Fitting a minibinder to a transposase zinc-ribbon protein

A tyrosine sat in a loop of our target, with an arginine, a glutamate and a phenylalanine close by in the sequence. That target was a transposase zinc-ribbon domain-containing protein from Bacteroidales, possibly just one domain of it, and its partner was a helical minibinder of 70 residues. Every structure and binding effect described here was inferred by computation, and none was observed in an experiment.

The target sequence was: MYEDIVDYDDFSERVGSENDILDLIYNEIWKRTYCPKCERFNTHSRSKYASKNILCHHCSIQWSILQETIFFKTRIDLVKWSYVIYAISFYPRKVSVKWLMTELKINSYNTVWHMANKVKTVANHSPKDKCIFRELEKIFRRHRFI

The binder started as: DPEFERLYREVARALERGDDERAKRALRELAREAKKKPGRSYKAVQQTIDALMLKGNKELQELFYDLAEQ

Predicted structure:
Amino acid sequence: MYEDIVDYDDFSERVGSENDILDLIYNEIWKRTYCPKCERFNTHSRSKYASKNILCHHCSIQWSILQETIFFKTRIDLVKWSYVIYAISFYPRKVSVKWLMTELKINSYNTVWHMANKVKTVANHSPKDKCIFRELEKIFRRHRFI
Amino acid sequence: DPEFERLYREVARALERGDDERAKRALRELAREAKKKPGRSYKAVQQTIDALMLKGNKELQELFYDLAEQ
């Protein structure tokens, strides 16, 4: 029996906030790794002052949680990105760019097209992207979206 | 650094073959040598973290993170 795609309002209510997605990415990608400047292990944490940044407590540099991911420099809420990943990855024949525009209330066709294309273009996925996608799939399965 | 390039290649080869026991041994050796020469090992350590993320083997990832912490 096919399961219907969950709509965005229901998806976002159960998945959580953008900060929850930032926490997921931080904990799975950055928490147990090295500062890119001082190259010291485990000397950093999420910045309390810049919510999308990581702060090294040894050398005081900051960098984006989204660095080296398909989300880098995005202005779009990460919960909306998570929905695009969900829809494209598991219901590719049921969704279109126009359909996603309606679901996400994003009025730019080019914006949603680029989001969908970044998700579809597997050759451009970094190791960090692959890790994030696997962790998101666990969340989708936990909520029985798939 | 040719020593750390060799150590990383042993990790990469074991991951490619799906040989978990050889991968564990290679990870332990790389971590041990990296602690002796932290400035020379950084590139190989980052390549190893990336390879583990790409492969998605949680057990091997956690092993290497634990070794790197201690």

The tyrosine was the target's Y34, and the binder met it with Y42, V45 and I49 on its third helix. Farther along that helix, D50, M53 and L54 faced the target's helical stretch from P127 to R134. The binder's fourth helix reached the target's E28, R32 and F41. Each variant was built on the best design so far, the incumbent, and compared with it.

The binder was first changed by Y42H/D50P, and what followed for predicted binding was severe impairment. Y42 had rested against the target's Y34 and E39, while D50 had touched P127 and formed a salt bridge with K128. The variant could not be placed reliably. Proline removes the charge and tends to break a helix, a plausible cause, though the histidine may have contributed.

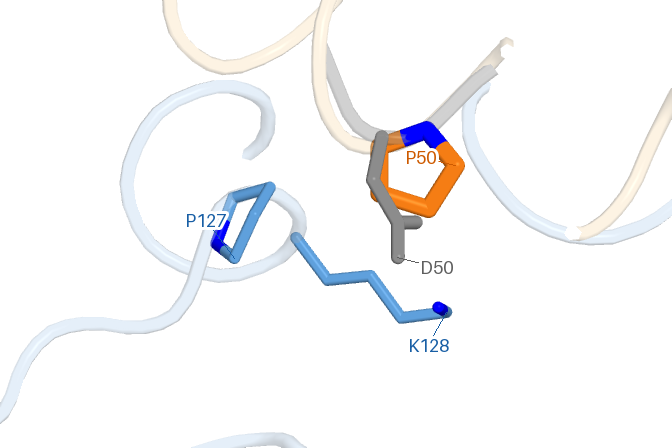
D50P near the target's P127 and K128, with the variant laid onto the earlier pose, the old side chain in gray, the new in orange and target residues in blue. The close-ups each come from a single predicted structure, whose polar contacts are dashed; the description keeps to bonds found in a majority of the models.

Next came Y42L/E69P, and the computed outcome was essentially no change. Leucine kept the tyrosine's contacts with the target's Y34 and E39. Near the end of the fourth helix, position 69 traded its salt bridge to the target's R32 and its contact with F41 for a backbone hydrogen bond to Y34, while the binder's Q70 took up F41. Losses and gains may have balanced, and neither replacement was kept.

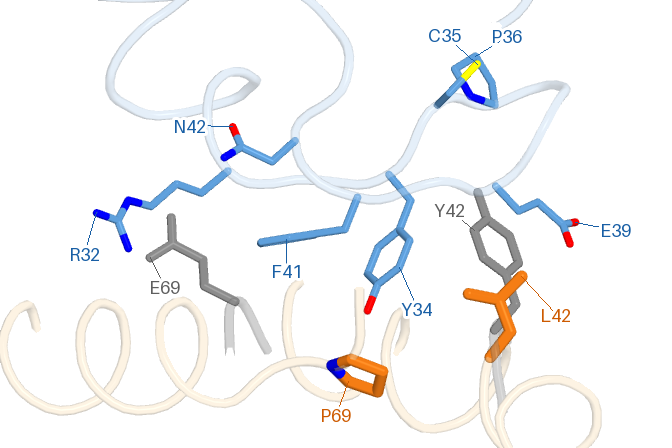
Y42L/E69P beside the target's R32, Y34, E39 and F41.

K58E was predicted to destabilize the complex. On the fourth helix, the lysine had formed salt bridges with the target's E28 and E135, despite lying near K138. With glutamate there, no dependable pose emerged. Reversing the charge presumably set an acid against acids, and the lysine stayed.

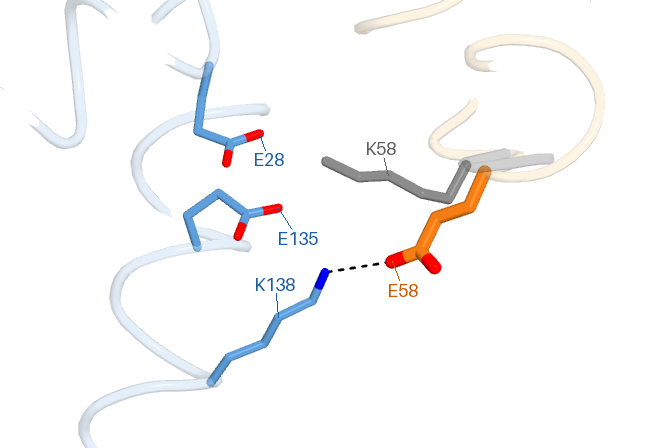
K58E with the target's E28, E135 and K138.

The binder with Y42V/E69L underperformed the incumbent in the prediction. Its pose was uncertain, so nothing could be said of new contacts. Valine is short and may not have reached the target's Y34 and E39 as tyrosine had, and leucine could not replace the salt bridge to R32. Either could have mattered, and both were dropped.

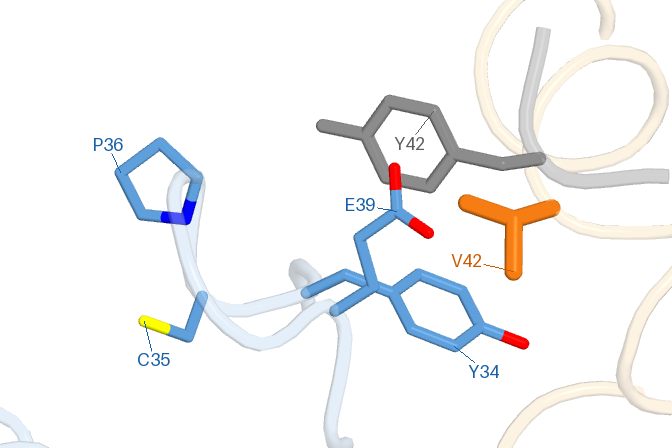
Y42V by the target's Y34, P36 and E39.

The binder was then changed by Q46R, and what followed was enhanced predicted binding. The glutamine, on the third helix, had only grazed the target's T33 and Y34. Arginine lay against Y34, probably because its long chain and flat tip suit an aromatic ring. The binder's Y65 gained the target's T33, E69 shifted from the target's F41 to its N42, and V45 left Y34. This variant became the incumbent.

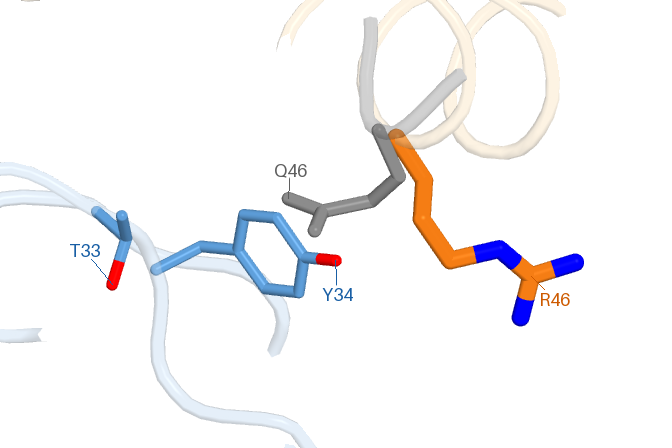
Q46R next to the target's T33 and Y34.

With the replacements L54A/K58I, the computed outcome was a steep decline. L54 had covered the target's P127 and K130, with a backbone hydrogen bond to R134, and K58 had paired with E28 and E135. No convincing pose remained. The discarded variant had given up both hydrophobic bulk and a positive charge, and their costs could not be separated.

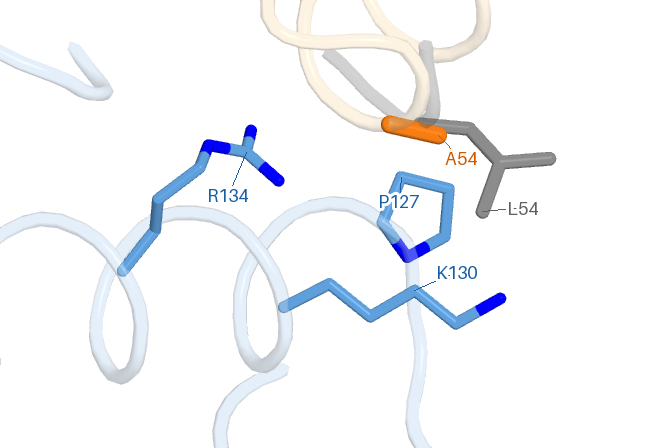
L54A facing the target's P127, K130 and R134.

E62D was predicted to destabilize the complex strongly. The glutamate, on the fourth helix, had hardly reached the target's R32, whereas the shorter aspartate formed a salt bridge with it. However, the binder's K58 moved away from the target's E135 and K138, and Y65 lost T33. Those shifts might have outweighed the new bridge, though they did not clearly explain so large a fall. The incumbent stood.

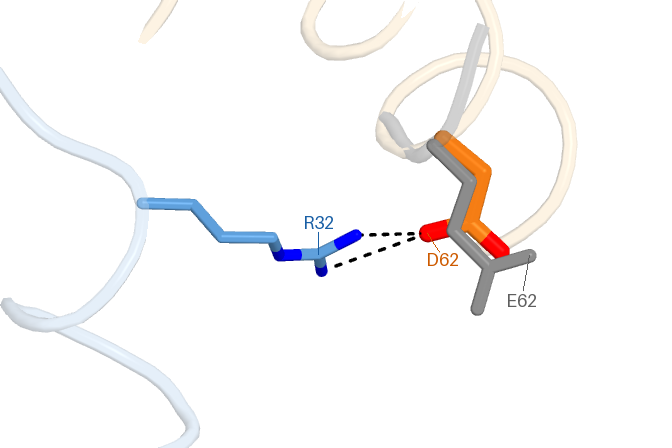
E62D and the target's R32.

The binder with V45I/E62L fell far short of the incumbent in modelled binding. Position 45 switched from the target's F41 to Y34, and leucine at 62 only brushed R32. The binder's E69 regained F41, but R46 lost Y34 and Y65 lost T33. The larger isoleucine may have crowded the arginine off the ring, although leucine had also removed an acid near R32. Neither was retained.

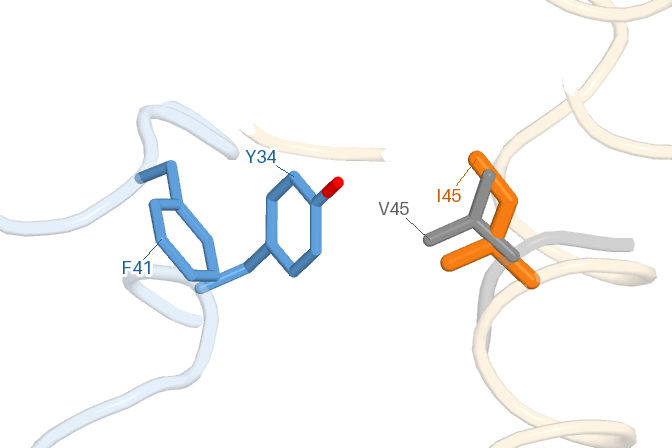
V45I with the target's Y34 and F41.

Changing the binder by Y42N/E62G brought a heavy impairment of predicted binding. The model offered no trustworthy pose. Asparagine has little of the surface that tyrosine had laid against the target's Y34 and E39. Glycine removed only a marginal contact with R32, but it may have loosened the fourth helix. Both were rejected.

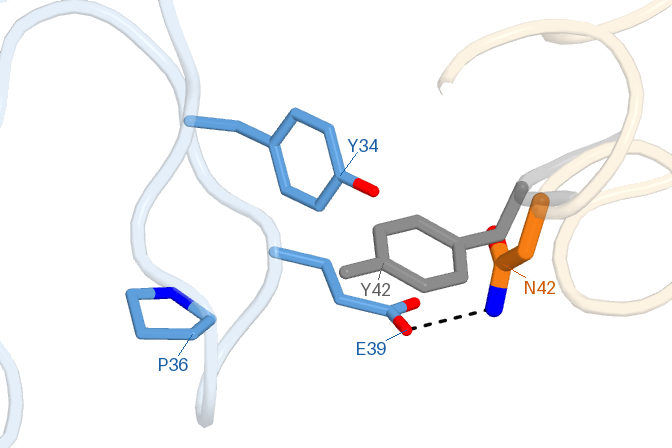
Y42N near the target's Y34, P36 and E39.

Another change was Y42M/L54Y, and the computed outcome was an improvement. Methionine held on to the target's Y34 and E39. Tyrosine at 54 kept the leucine's contacts with P127 and K130 and the backbone hydrogen bond to R134. What was new was a salt bridge from the binder's R46 to the target's E39. Perhaps the slimmer methionine made room for it, or the ring at 54 covered the proline better. The pair went forward together.

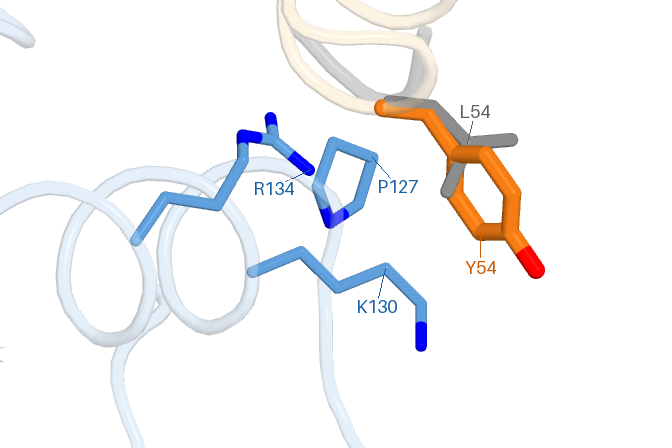
L54Y against the target's P127, K130 and R134.

A68E was predicted to leave the complex much less stable. The alanine, late in the fourth helix, had touched the target's F41. Glutamate kept that contact, reached Y34 and hydrogen-bonded to it. Yet the binder's R46 lost Y34, I49 lost F41 and Y65 lost T33, even as V45 and Y65 found other contacts with those rings. Pushing a charge among aromatic side chains probably cost more than the hydrogen bond repaid, so alanine stayed.

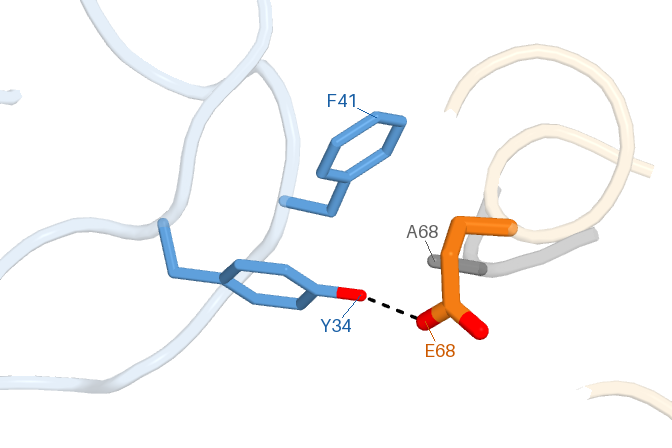
A68E beside the target's Y34 and F41.

The binder with M53L/A68L trailed the incumbent by a wide predicted margin. M53 had nestled among the target's I29, P127 and K128, with a backbone hydrogen bond to R134, while A68 had touched F41. The variant had no reliable pose and was set aside. Branched leucine may not fit where flexible methionine did, but this pair alone could not assign blame.

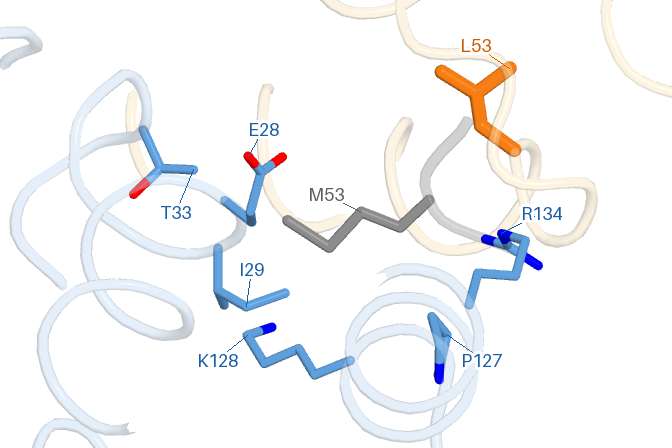
M53L near the target's I29, P127, K128 and R134, with the variant laid onto the earlier pose.

The binder was next changed by E62D/A68L, and what followed for predicted binding was enhancement. Aspartate again turned a glancing contact with the target's R32 into a salt bridge, and leucine brought more hydrophobic surface to F41, which the binder's M42 now reached too. K58 again left the target's E135 and K138, and E69 left the target's N42. Both replacements entered the incumbent, although each had been in a losing variant. The leucine or the intervening Y42M/L54Y may have changed what the aspartate was worth. The result also cast suspicion on M53L in the previous variant.

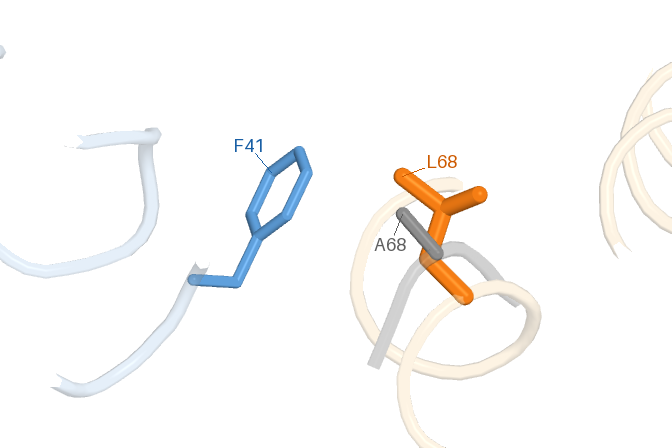
A68L and the target's F41.

For K55W/Y65A, the computed outcome was a decline. Tryptophan at 55 stayed as remote from the target's R134 as lysine had been. Alanine at 65 still touched R32 and F41, but lost T33. The binder's M42 and I49 left F41 and R46 left Y34, while V45 and L68 gained Y34 and D50 bridged to K128. The ring of Y65 may have braced this arrangement, though its removal was not tested alone. The pair was dropped.

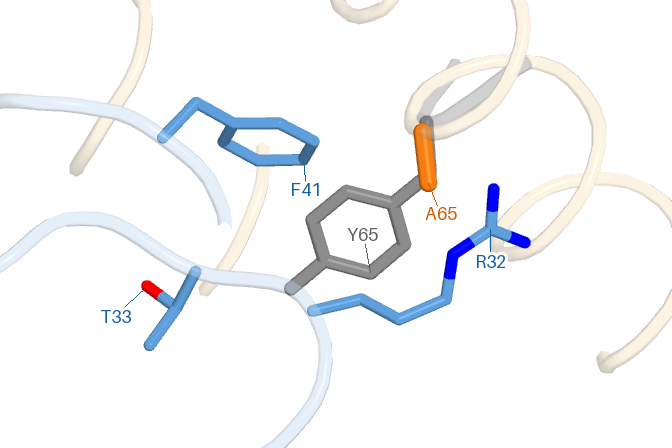
Y65A by the target's R32, T33 and F41.

M42Y, which restored the original residue, was predicted to destabilize the complex severely. Tyrosine touched the target's Y34 and E39, but missed F41. The binder's R46 lost its bridge to E39 and M53 lost C131, with D50 pairing with K128 instead. This single replacement showed that methionine mattered in this design, probably by reaching F41 while leaving R46 access to E39. Methionine remained.

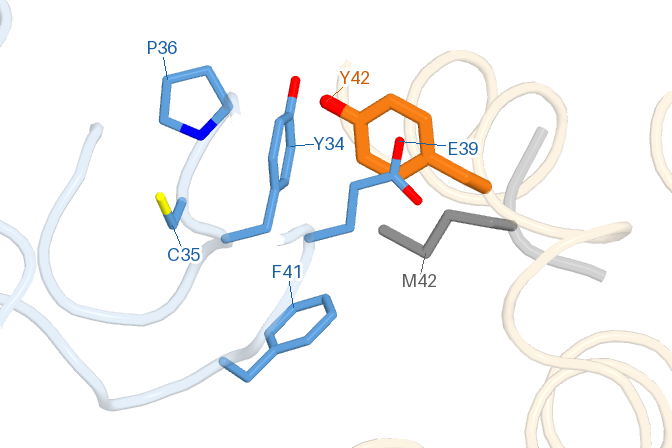
M42Y among the target's Y34, E39 and F41.

The binder with D66E underperformed the incumbent in modelled binding. The aspartate, on the fourth helix, had formed a salt bridge with the target's R32, and glutamate scarcely met it. The charge was the same, so the extra methylene had probably carried the carboxylate out of position. Aspartate was kept.

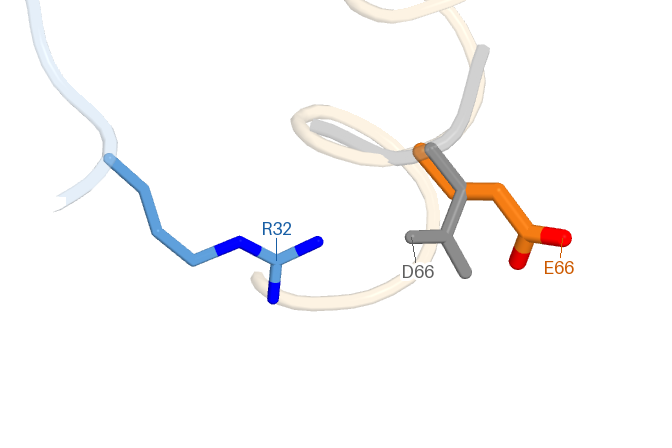
D66E with the target's R32.

After the binder was changed by R46Y/Y54F, predicted binding was greatly impaired. R46 had engaged the target's Y34 and E39, and Y54 had met P127, K130 and R134. The binder now took a different pose, in which neither new residue held a lasting contact. Losing the arginine's charge seemed the likelier cause, since leucine had served at 54 without a hydroxyl, but that was not isolated. The incumbent was unchanged.

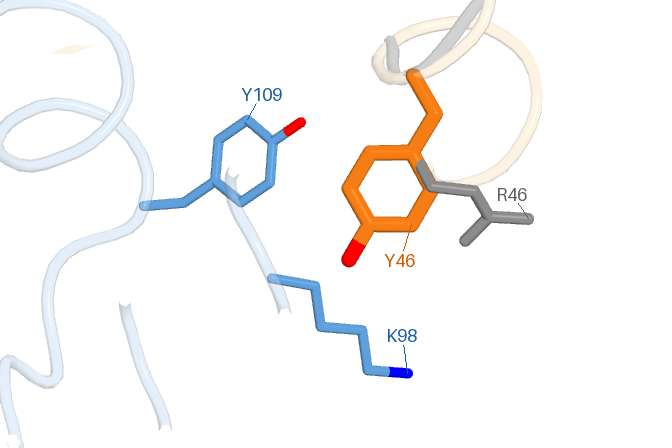
R46Y near the target's K98 and Y109, with the old binder laid onto the new pose.

The replacement M53K was made, and the computed outcome was a sharp decline. Methionine had filled the space among the target's I29, P127, K128 and C131, its backbone bonded to R134. With lysine, the binder found no credible placement. A positive charge was presumably unwelcome in a largely hydrophobic spot bordered by basic residues, and methionine stayed.

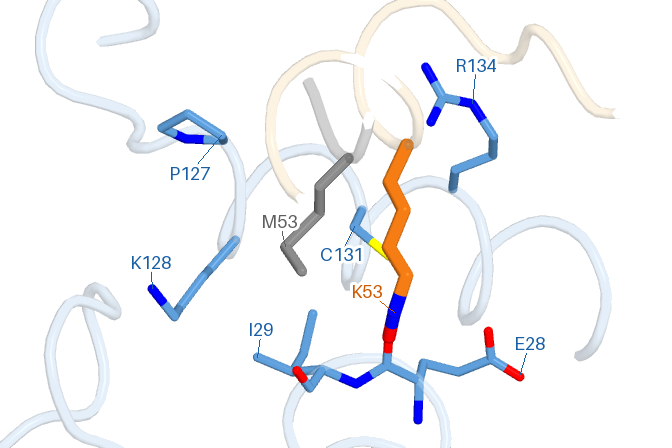
M53K amid the target's I29, P127, K128, C131 and R134.

M42I/K55L was predicted to destabilize the complex. Isoleucine kept the target's E39 but lost both Y34 and F41, although the binder's R46 gained a hydrogen bond to Y34. Leucine at 55, like lysine, only skimmed R134. The contacts pointed to the shorter, branched side chain at 42 as the likely problem, and neither replacement was adopted.

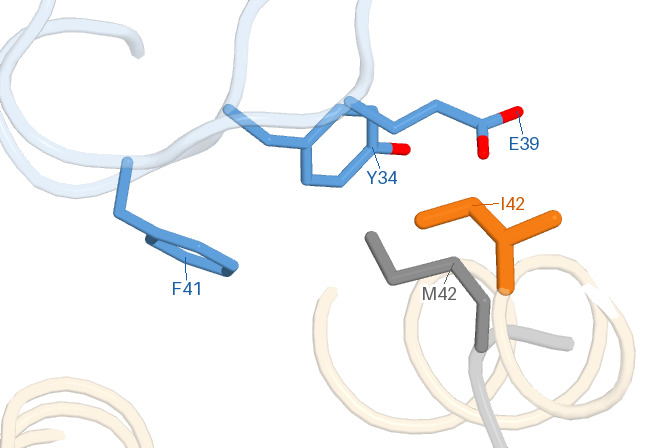
M42I with the target's Y34, E39 and F41.

The best design overall therefore carried Y42M/Q46R/L54Y/E62D/A68L. It was predicted to bind far better than the starting design, through a confidently modelled interface.

Its sequence was: DPEFERLYREVARALERGDDERAKRALRELAREAKKKPGRSMKAVRQTIDALMYKGNKELQDLFYDLLEQ

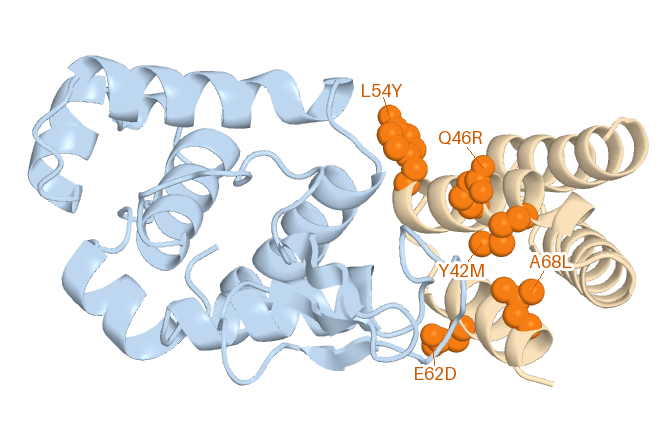
The whole final complex, with the target in pale blue, the binder in pale orange and the side chains that differ from the start as orange spheres.

So what did this target want? Around its Y34, E39 and F41, the predictions favored flexible methionine at binder position 42, arginine at 46 to cover the ring and pair with the acid, and hydrophobic side chains at 49 and 68. Around its P127, they favored methionine at 53 and a bulky residue such as tyrosine at 54, with D50 alongside. On the binder's fourth helix, they favored lysine at 58 for the target's E28, tyrosine at 65 across R32, T33 and F41, and acids at 62, 66 and 69 around R32. Aspartate was preferred at 66, but at 62 it won only in company with other replacements.

The predictions argued against lysine at 53, glutamate at 58 or 68, and a return to tyrosine at 42. Less certainly, because these came in pairs, they disfavored short or beta-branched residues at 42, proline at 50, leucine at 53 and alanine at 54 or 65. Above all, they favored keeping the neighboring contacts intact, since a new salt bridge or hydrogen bond did not by itself make a better design.